The binder covers a surface of the target made of an exposed β-strand edge and the helices and hydrophobic side chains beside it. The target is a cold-shock domain-containing protein from a Verrucomicrobiota bacterium, possibly just one domain of it.

Target sequence: MAVNGRKIREQVLALLARKDYRPLNKVDIARKLGLAANERVALRKTLRELERAGEIARIRKNRYVLPAEADLVAGKLSIHPAGYGFLSPEKSGDPDIFIAAENIGTAMHGDRVVARISRDAPHDRIKGRREGRIIRILERAHDTIVGTLQRSRNFYYVVPDDPRFVHDIYVRPERDQQQGTSANVGDKVVVRLDVWESRHVNPEGEIIEVLGPASAPGVDVLSIIRKYHLPAEFPKDVLDRAERISEKIDSRQLESREDLRKEFIVTIDPDDARDFDDAIQVEKTSTGWRLGVHIADVAT

The starting binder, a 69-residue minibinder: GYSFIADYNEETEELIVEGNSEVPQELTLLVKALLERRIEEDGEQTEESMIRYGYEVMALVKAWRKANQ

Modelled complex:
């Protein structure tokens, strides 16, 4: 008796693909498909899954369409420090889509978004490149921003470290102090953004971590770690991998000690040597040690 | 490609880390912080430990590249 999600999925996609389809919200989709009350939970689940997968898109008034039918493209947003961005489409092989700064909305660098492609964009803005506007954020890459706490006469705000986030963030340090955080003006802080729906107002947020005065030892490093969302124990699993490689090399170097003129240059992955040009050099100097590390680019 | 030269002076306990022109300044700071931590944790440097630090720098740079795509 129970209708599985696969059947409802097929019915939704078939409905939206009809030539005479006009965009419907979820209530009207359920009605059009003749779904019983006990099937509406399954429909909501299916619509969420299809939207997250980029197979359908939600437009104004919470109505649903196939993306191709509405000139909609889903992809990852990359923002340039000048404020404009590019959407890298999820479909393989499709060219990036230019997003002018005024069309970014509240999307942030790294977000997974949906853009509407402009049919009327001037061709001379970026030759041969489609242009669009962000209409929805499918998945926020990160909800935290690192920056410096500042004060105006009547309010506090955080100036982001990342130039790709151009908005100052309003905060209320007295509220956040109740949660055990105590920040001073000039401190580097981590702010978790509240829901932010209009680019024409500054976002608000909550200070969740105080890194310390910007000039204090170690705060610059910690700020960089938070700015790029690097692991706090940076990067433990990657370091464990490096230790295993070093143990193999120690055995080799003991066997070849008398030819030290090469300064113990070793290859990390012998099986990948044709595509891998990384190198490590170690030299004992008169006062200590010199370490050289070269990391190659990926060949194209 | 990224290249780093780290010079550690055992007498003064000073570490100087320089990246080539392609290396962002923030990445050089991370590399220096990693090396400073390892040098302090081990207390004594050997050829083997310095090679191990090199692999750790390499791993850090690759993780940083991935995070900054």
């Amino acid at each position: 008796m129970a209708v599985n999600g696969r059947k409802i999925r097929e019915q939704v996609l078939a409905l939206l693909a009809r030539k005479d389809y006009r965009p419907l919200n979820k209530v009207d989709i359920a009605r059009k498909l003749g779904l019983a009350a006990n099937e509406r939970v399954a429909l909501r689940k299916t619509l969420r899954e299809l939207e997250r997968a980029g197979e359908i898109a939600r437009i104004r008034k919470n109505r649903y369409v196939l993306p191709a039918e509405a000139d909609l493209v889903a992809g990852k947003l990359s923002i340039h420090p000048a404020g404009y961005g590019f959407l890298s489409p999820e479909k393989s092989g499709d060219p990036d889509i230019f997003i002018a700064a005024e069309n970014i909305g509240t999307a942030m660098h790294g977000d997974r978004v949906v853009a509407r492609i402009s049919r009327d964009a001037p061709h001379d803005r970026i030759k041969g490149r489609r242009e669009g506007r962000i209409i929805r954020i499918l998945e926020r890459a990160h909800d935290t921003i690192v920056g410096t706490l500042q004060r105006s006469r009547n309010f506090y705000y955080v100036v982001p470290d990342d130039p790709r986030f151009v908005h100052d963030i309003y905060v209320r340090p007295e509220r956040d102090q109740q949660q055990g955080t105590s920040a001073n003006v000039g401190d580097k802080v981590v702010v978790r953004l509240d829901v932010w729906e209009s680019r024409h107002v500054n976002p608000e947020g909550e200070i969740i971590e105080v890194l310390g005065p910007a000039s204090a030892p170690g705060v610059d490093v910690l700020s960089i770690i938070r700015k790029y969302h690097l692991p706090a124990e940076f990067p433990k699993d990657v370091l464990d991998r490096a230790e295993r490689i070093s143990e193999k090399i120690d055995s080799r170097q003991l066997e070849s000690r008398e030819d030290l003129r090469k300064e113990f240059i070793v290859t990390i992955d012998p099986d990948d040597a044709r595509d891998f040009d990384d190198a490590i050099q170690v030299e004992k100097t008169s006062t200590g040690w010199r370490l050289g590390v070269h990391i190659a680019d990926v060949a194209t | 490609g990224y290249s780093f030269i780290a010079d550690y002076n055992e007498e003064t306990e000073e570490l100087i880390v320089e990246g080539n022109s392609e290396v962002p300044q923030e990445l050089t700071l991370l590399v220096k912080a990693l090396l400073e931590r390892r040098i302090e944790e081990d207390g004594e440097q050997t050829e083997e430990s310095m090679i191990r630090y090199g692999y750790e720098v390499m791993a850090l740079v690759k993780a940083w590249r991935k995070a900054n795509q």

The binder's first strand pairs with the target strand running from Trp289 to Ile295, and its two helices lie against the neighbouring surface. Every residue numbered above 69 here belongs to the target. Each design makes one replacement in the parent sequence, the best binder so far. All structures, and all verdicts on whether binding rises, falls or holds, come from computation rather than measurement.

Problem. What does threonine in place of Ser3, in the binder's first strand, do?

Solution. Predicted binding is unchanged, and the parent sequence stands. Serine hydrogen-bonds to the target's His294, and threonine, which also has a hydroxyl, does the same. Its extra methyl group brings no evident benefit.

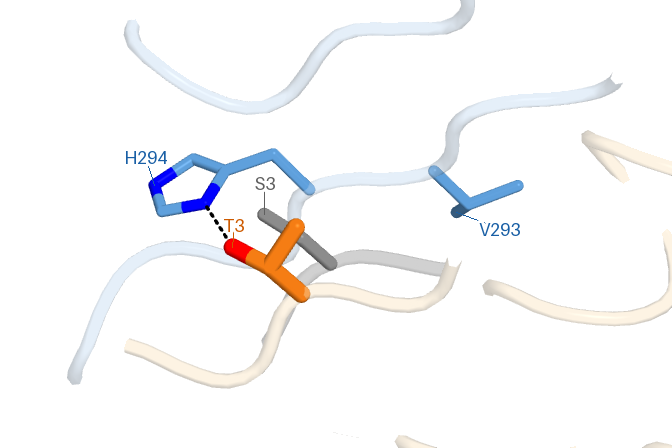
Threonine (orange, new) in place of Ser3 (gray, old), with the target's Val293 and His294 (blue). Each close-up shows one of several predicted models, with close polar atoms joined by dashes; the text goes by what most predictions agree on, which may be fewer bonds.

Problem. How does aspartate fare in place of Glu26, in the first helix?

Solution. It comes out level in the prediction and is not kept. The shorter acid preserves the salt bridge with the target's Lys227, the hydrogen bond to Tyr228 and the packing against Ile224 and Tyr228. Either length seems to reach.

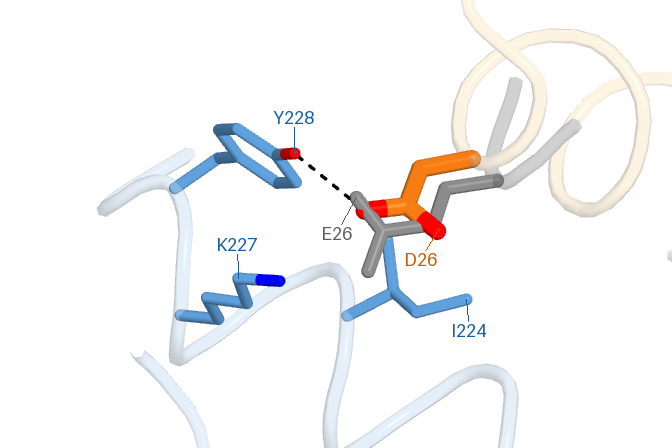
Aspartate in place of Glu26, with the target's Ile224, Lys227 and Tyr228.

Problem. What follows from glutamate in place of Tyr55, in the second helix?

Solution. The prediction hardly moves, so tyrosine stays. Its ring lies against the target's Ile245, Ile249, Ile268 and Ile280, whereas glutamate retains only Ile280. The binder's Trp64 gains contact with Tyr228, but the contacts do not clearly explain why giving up so much hydrophobic packing is tolerated.

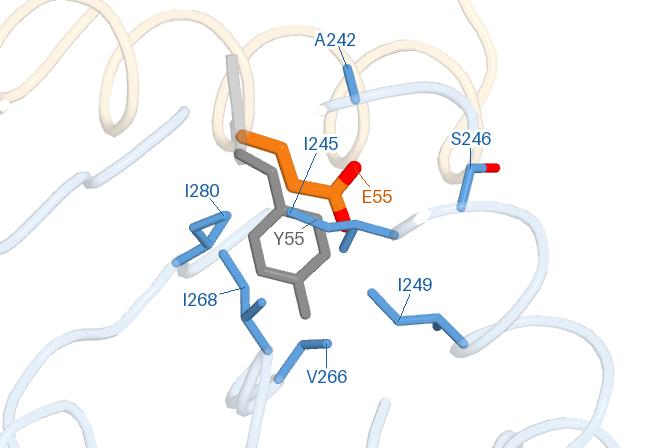
Glutamate in place of Tyr55, with target residues including Ile245, Ile249, Ile268 and Ile280.

Problem. Does leucine in place of Glu48, early in the second helix, change anything?

Solution. The design ties with the parent sequence in the prediction and is set aside. Glutamate only grazes the target's Ser246 and Asp250. Leucine rests against Asp250, but a charged partner probably offers a hydrocarbon side chain little reward.

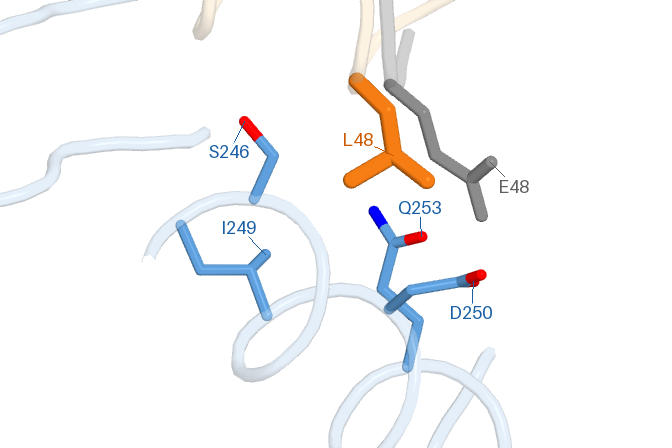
Leucine in place of Glu48, with the target's Ser246, Ile249, Asp250 and Gln253.

Problem. What happens with isoleucine in place of Arg38, in the first helix?

Solution. This replacement is predicted to strengthen binding, and the design becomes the parent sequence. Arginine only brushes the target's Leu239. With isoleucine the binder shifts its pose, and the new side chain packs against Tyr228, as do the binder's Leu34 and Arg37. The binder's Leu30 moves from Ile224 to Phe234. The gain plausibly comes from this rearrangement, which gathers nonpolar surface around the tyrosine ring.

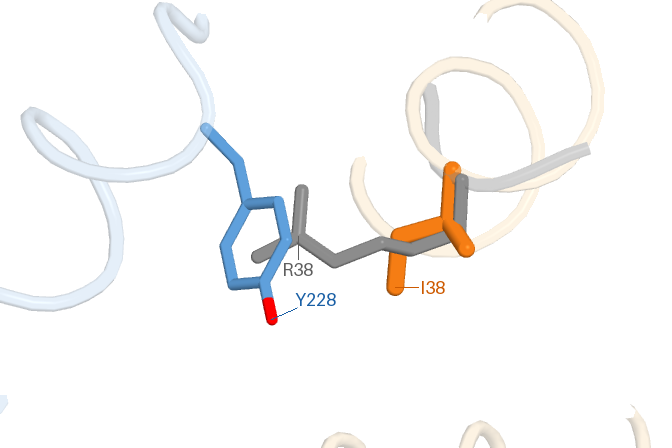
Isoleucine in place of Arg38, with the target's Tyr228 and the old binder laid onto the new pose.

Problem. With Ile38 carried forward, how does asparagine do in place of the neighbouring Arg37?

Solution. It comes out behind in the prediction, and arginine is retained. Arginine hydrogen-bonds to the target backbone at Tyr228 and His229 while lying against Tyr228 and Leu230. Asparagine keeps that packing but loses the bond to His229, probably for lack of reach. Hydrogen bonds from the binder's Asp42 to His109 and Glu48 to His80 also disappear.

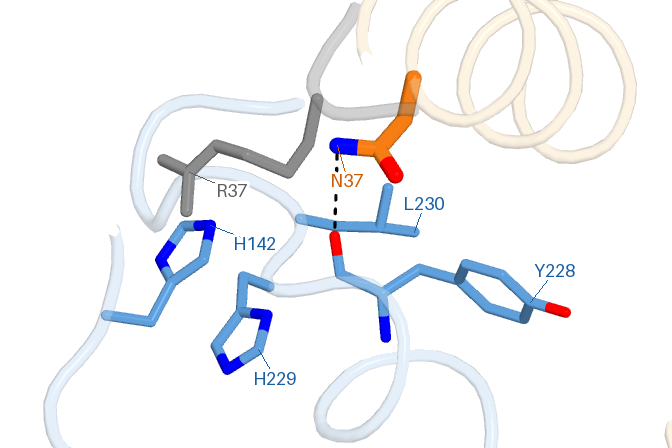
Asparagine in place of Arg37, with the target's His142, Tyr228, His229 and Leu230.

Problem. What is the effect of leucine in place of Arg65, near the binder's C-terminus?

Solution. Modelled binding holds steady, and the replacement is not adopted. Arginine's hydrogen bond to the backbone of the target's Ala296 gives way to leucine packing against Val298. The binder's Gly1 also loses its bond to Asp297, and Phe4 its contact with Ile295. The new packing may offset these losses.

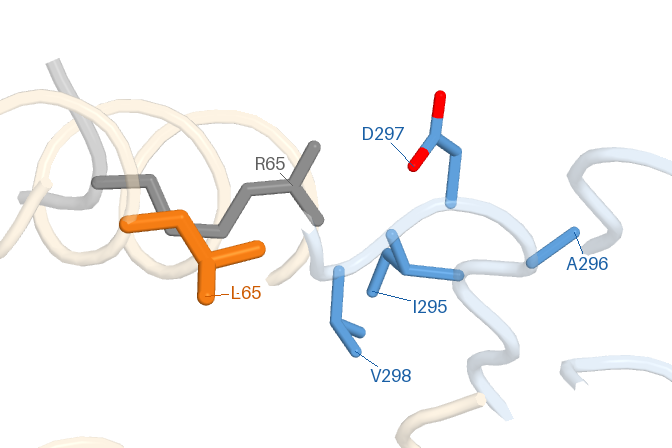
Leucine in place of Arg65, with the target's Ile295, Ala296, Asp297 and Val298.

Problem. How does aspartate perform in place of Gln45, in the loop between the helices?

Solution. Binding is predicted to weaken, so glutamine stays. Glutamine lies against the target's Trp289, whereas aspartate forms a salt bridge and a backbone hydrogen bond with Lys284. Meanwhile the binder's Glu10 loses its own salt bridge with Lys284 and its hydrogen bond to Trp289. The new acid may simply take over a partner that is already engaged, and scattered new packing elsewhere does not make up the difference.

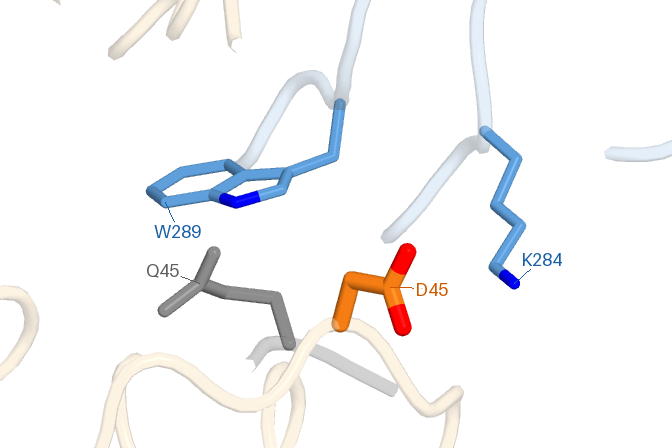
Aspartate in place of Gln45, with the target's Lys284 and Trp289 and the old binder laid onto the new pose.

Problem. What about tyrosine in place of Trp64, late in the second helix?

Solution. The prediction shows no real difference, and the parent sequence is unchanged. In this pose either ring makes only glancing contact with the target's Val221, so there seems little to gain or lose.

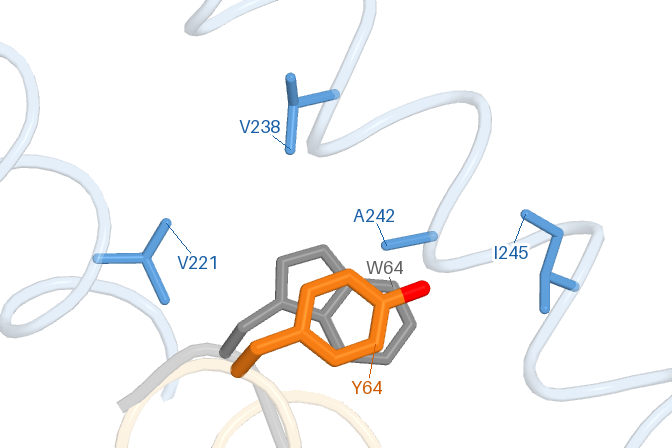
Tyrosine in place of Trp64, with the target's Val221, Val238, Ala242 and Ile245.

Problem. What does leucine do in place of Ala67, at the end of that helix?

Solution. The design falls behind in the prediction and is dropped. Alanine sits lightly by the target's Gly218 and Val221, while leucine packs against Ile245. The binder's Leu30 loses contact with Ile225, and its Asp42 loses hydrogen bonds to Ser78 and His109. Accommodating the larger side chain may pull the binder away from these partners.

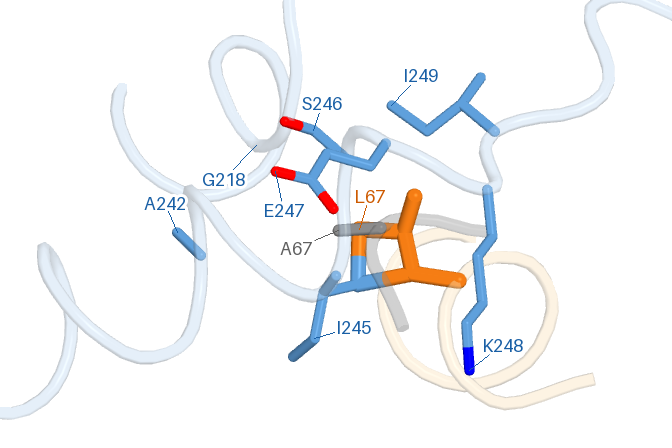
Leucine in place of Ala67, with target residues including Gly218 and Ile245 and the old binder laid onto the new pose.

Problem. How does isoleucine fare in place of Ala6, in the first strand?

Solution. It is predicted to weaken binding, and alanine remains. Both residues pair through the backbone with the target's Leu291, and isoleucine adds side-chain packing against it. The binder's Met50 also gains contact with Leu291, and Leu29 with Leu239 and Ala242. These additions do not explain the setback, though crowding is a possibility.

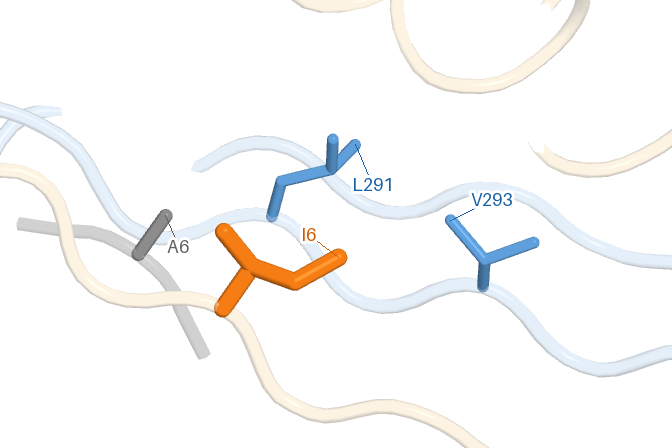
Isoleucine in place of Ala6, with the target's Leu291 and Val293.

Problem. What results from proline in place of Glu10, in the loop after that strand?

Solution. Predicted binding stays about the same, and proline is not kept. Glutamate forms a salt bridge with the target's Lys284, hydrogen-bonds to Thr287 and Trp289, and packs against Gly288 and Trp289. Proline, with neither a charge nor a backbone NH, keeps only Gly288, while the binder's Asn9 settles against Thr287. Glutamate's polar contacts may be worth less than they appear.

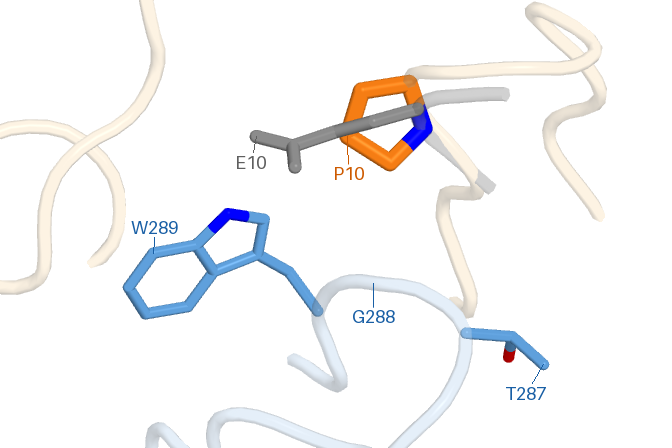
Proline in place of Glu10, with the target's Thr287, Gly288 and Trp289 and the old binder laid onto the new pose.

Problem. What happens with arginine in place of Glu41, near the end of the first helix?

Solution. The parent sequence comes out ahead in the prediction and is retained. Glu41 hydrogen-bonds to the target's His142 and makes a backbone bond with Ser78. Arginine instead makes a backbone bond with Lys76 and brings positive charge close to Arg164. The binder's Asp42 loses its salt bridge with Arg164 and its bond to Ser78, and Glu48 loses its bond to His80. Repulsion probably unsettles this polar network.

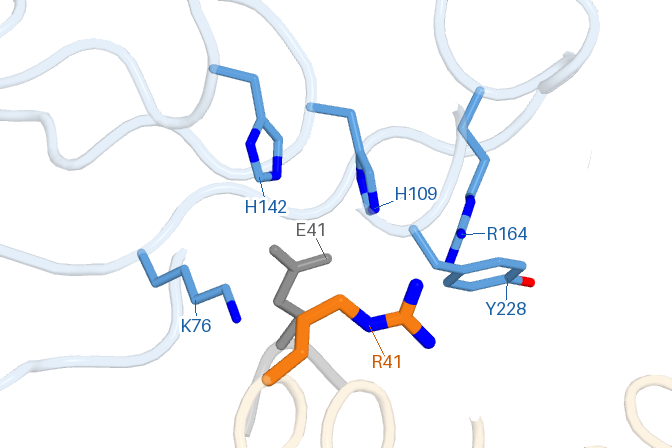
Arginine in place of Glu41, with target residues including Lys76, His142 and Arg164.

Problem. What does methionine bring in place of Val61, in the second helix?

Solution. The two are on a par in the prediction, so valine stays. Valine touches the target's Ile295, and the longer methionine also reaches Val293 and His294. Elsewhere the changes are mixed: the binder's Tyr2 takes over from Phe4 against Ile295, Glu56 pairs with Lys227, and Arg52 approaches the like-charged Arg164. These may cancel out.

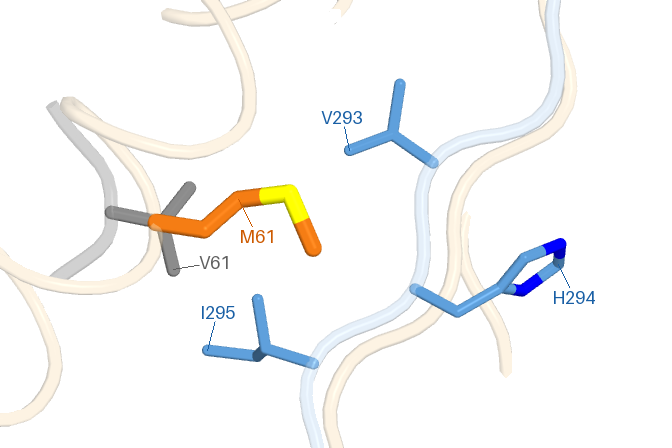
Methionine in place of Val61, with the target's Val293, His294 and Ile295.

Problem. How does proline do in place of Ala59, within the same helix?

Solution. It leaves predicted binding essentially unaltered and is not carried forward. Both residues only skim the target's Ile224. The binder's Met58 gains contact with Ala279 and Ile295, while Phe4 loses Ile295. Proline usually strains a helix, so this tie says little about whether the binder would fold well.

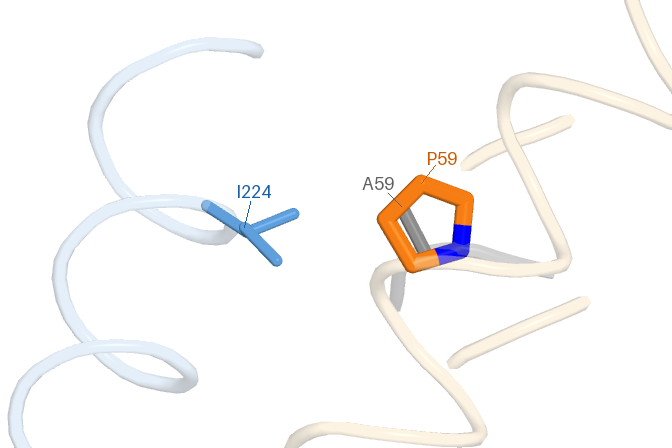
Proline in place of Ala59, with the target's Ile224.

Problem. What follows from tryptophan in place of Met50, in the second helix?

Solution. Tryptophan comes out ahead in the prediction and is kept. Methionine packs against the target's Val282 and Trp289, and the broad indole ring holds these while extending to Leu291. Fuller coverage of this hydrophobic patch probably outweighs the contacts lost between the binder's Phe4 and Ile295 and between its Gln45 and Trp289.

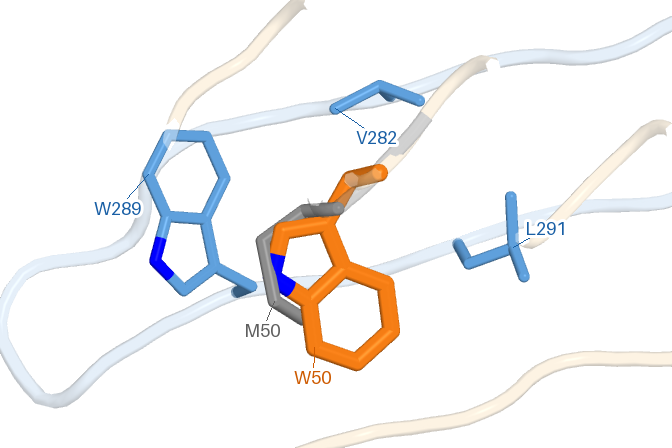
Tryptophan in place of Met50, with the target's Val282, Trp289 and Leu291.

The best design overall carries isoleucine in place of Arg38 and tryptophan in place of Met50. It comes out far ahead of the starting binder in the prediction, and its interface is modelled with confidence.

Final sequence: GYSFIADYNEETEELIVEGNSEVPQELTLLVKALLERIIEEDGEQTEESWIRYGYEVMALVKAWRKANQ

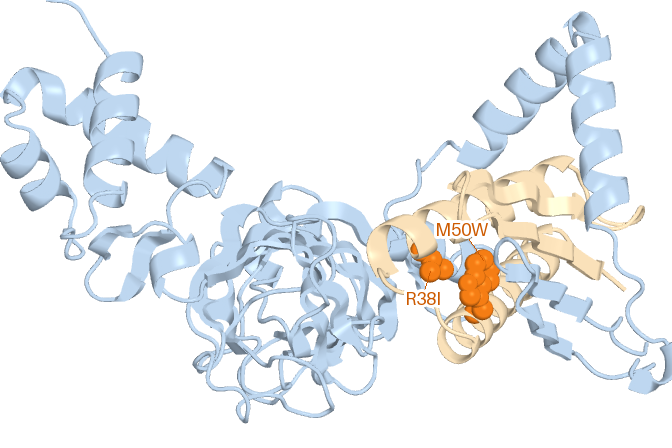
The final complex, with the target pale blue, the binder pale orange and the side chains that differ from the start as orange spheres.

Against this target, the predictions favor a strand that pairs through binder positions 2, 4, 6 and 8 with the target's edge from Trp289 to Ile295, backed by hydrophobic helix faces. Position 50 does better with a large aromatic side chain over Val282, Trp289 and Leu291, and position 38 with a branched nonpolar one against Tyr228. The binder's Val57, Met58 and Val61 cover the target's Ile280, Val293 and Ile295. Among polar residues, the predictions favor a long hydrogen-bond donor at 37 for the backbone of Tyr228 and His229, and acids at 41 and 42 facing His142 and Arg164.

They disfavor positive charge at 41, aspartate at 45 and bulkier aliphatic side chains at 6 and 67. Positions 3, 10, 26, 48, 55, 59, 61, 64 and 65 each tolerate the one alternative tried, so a new contact alone is no promise of stronger predicted binding.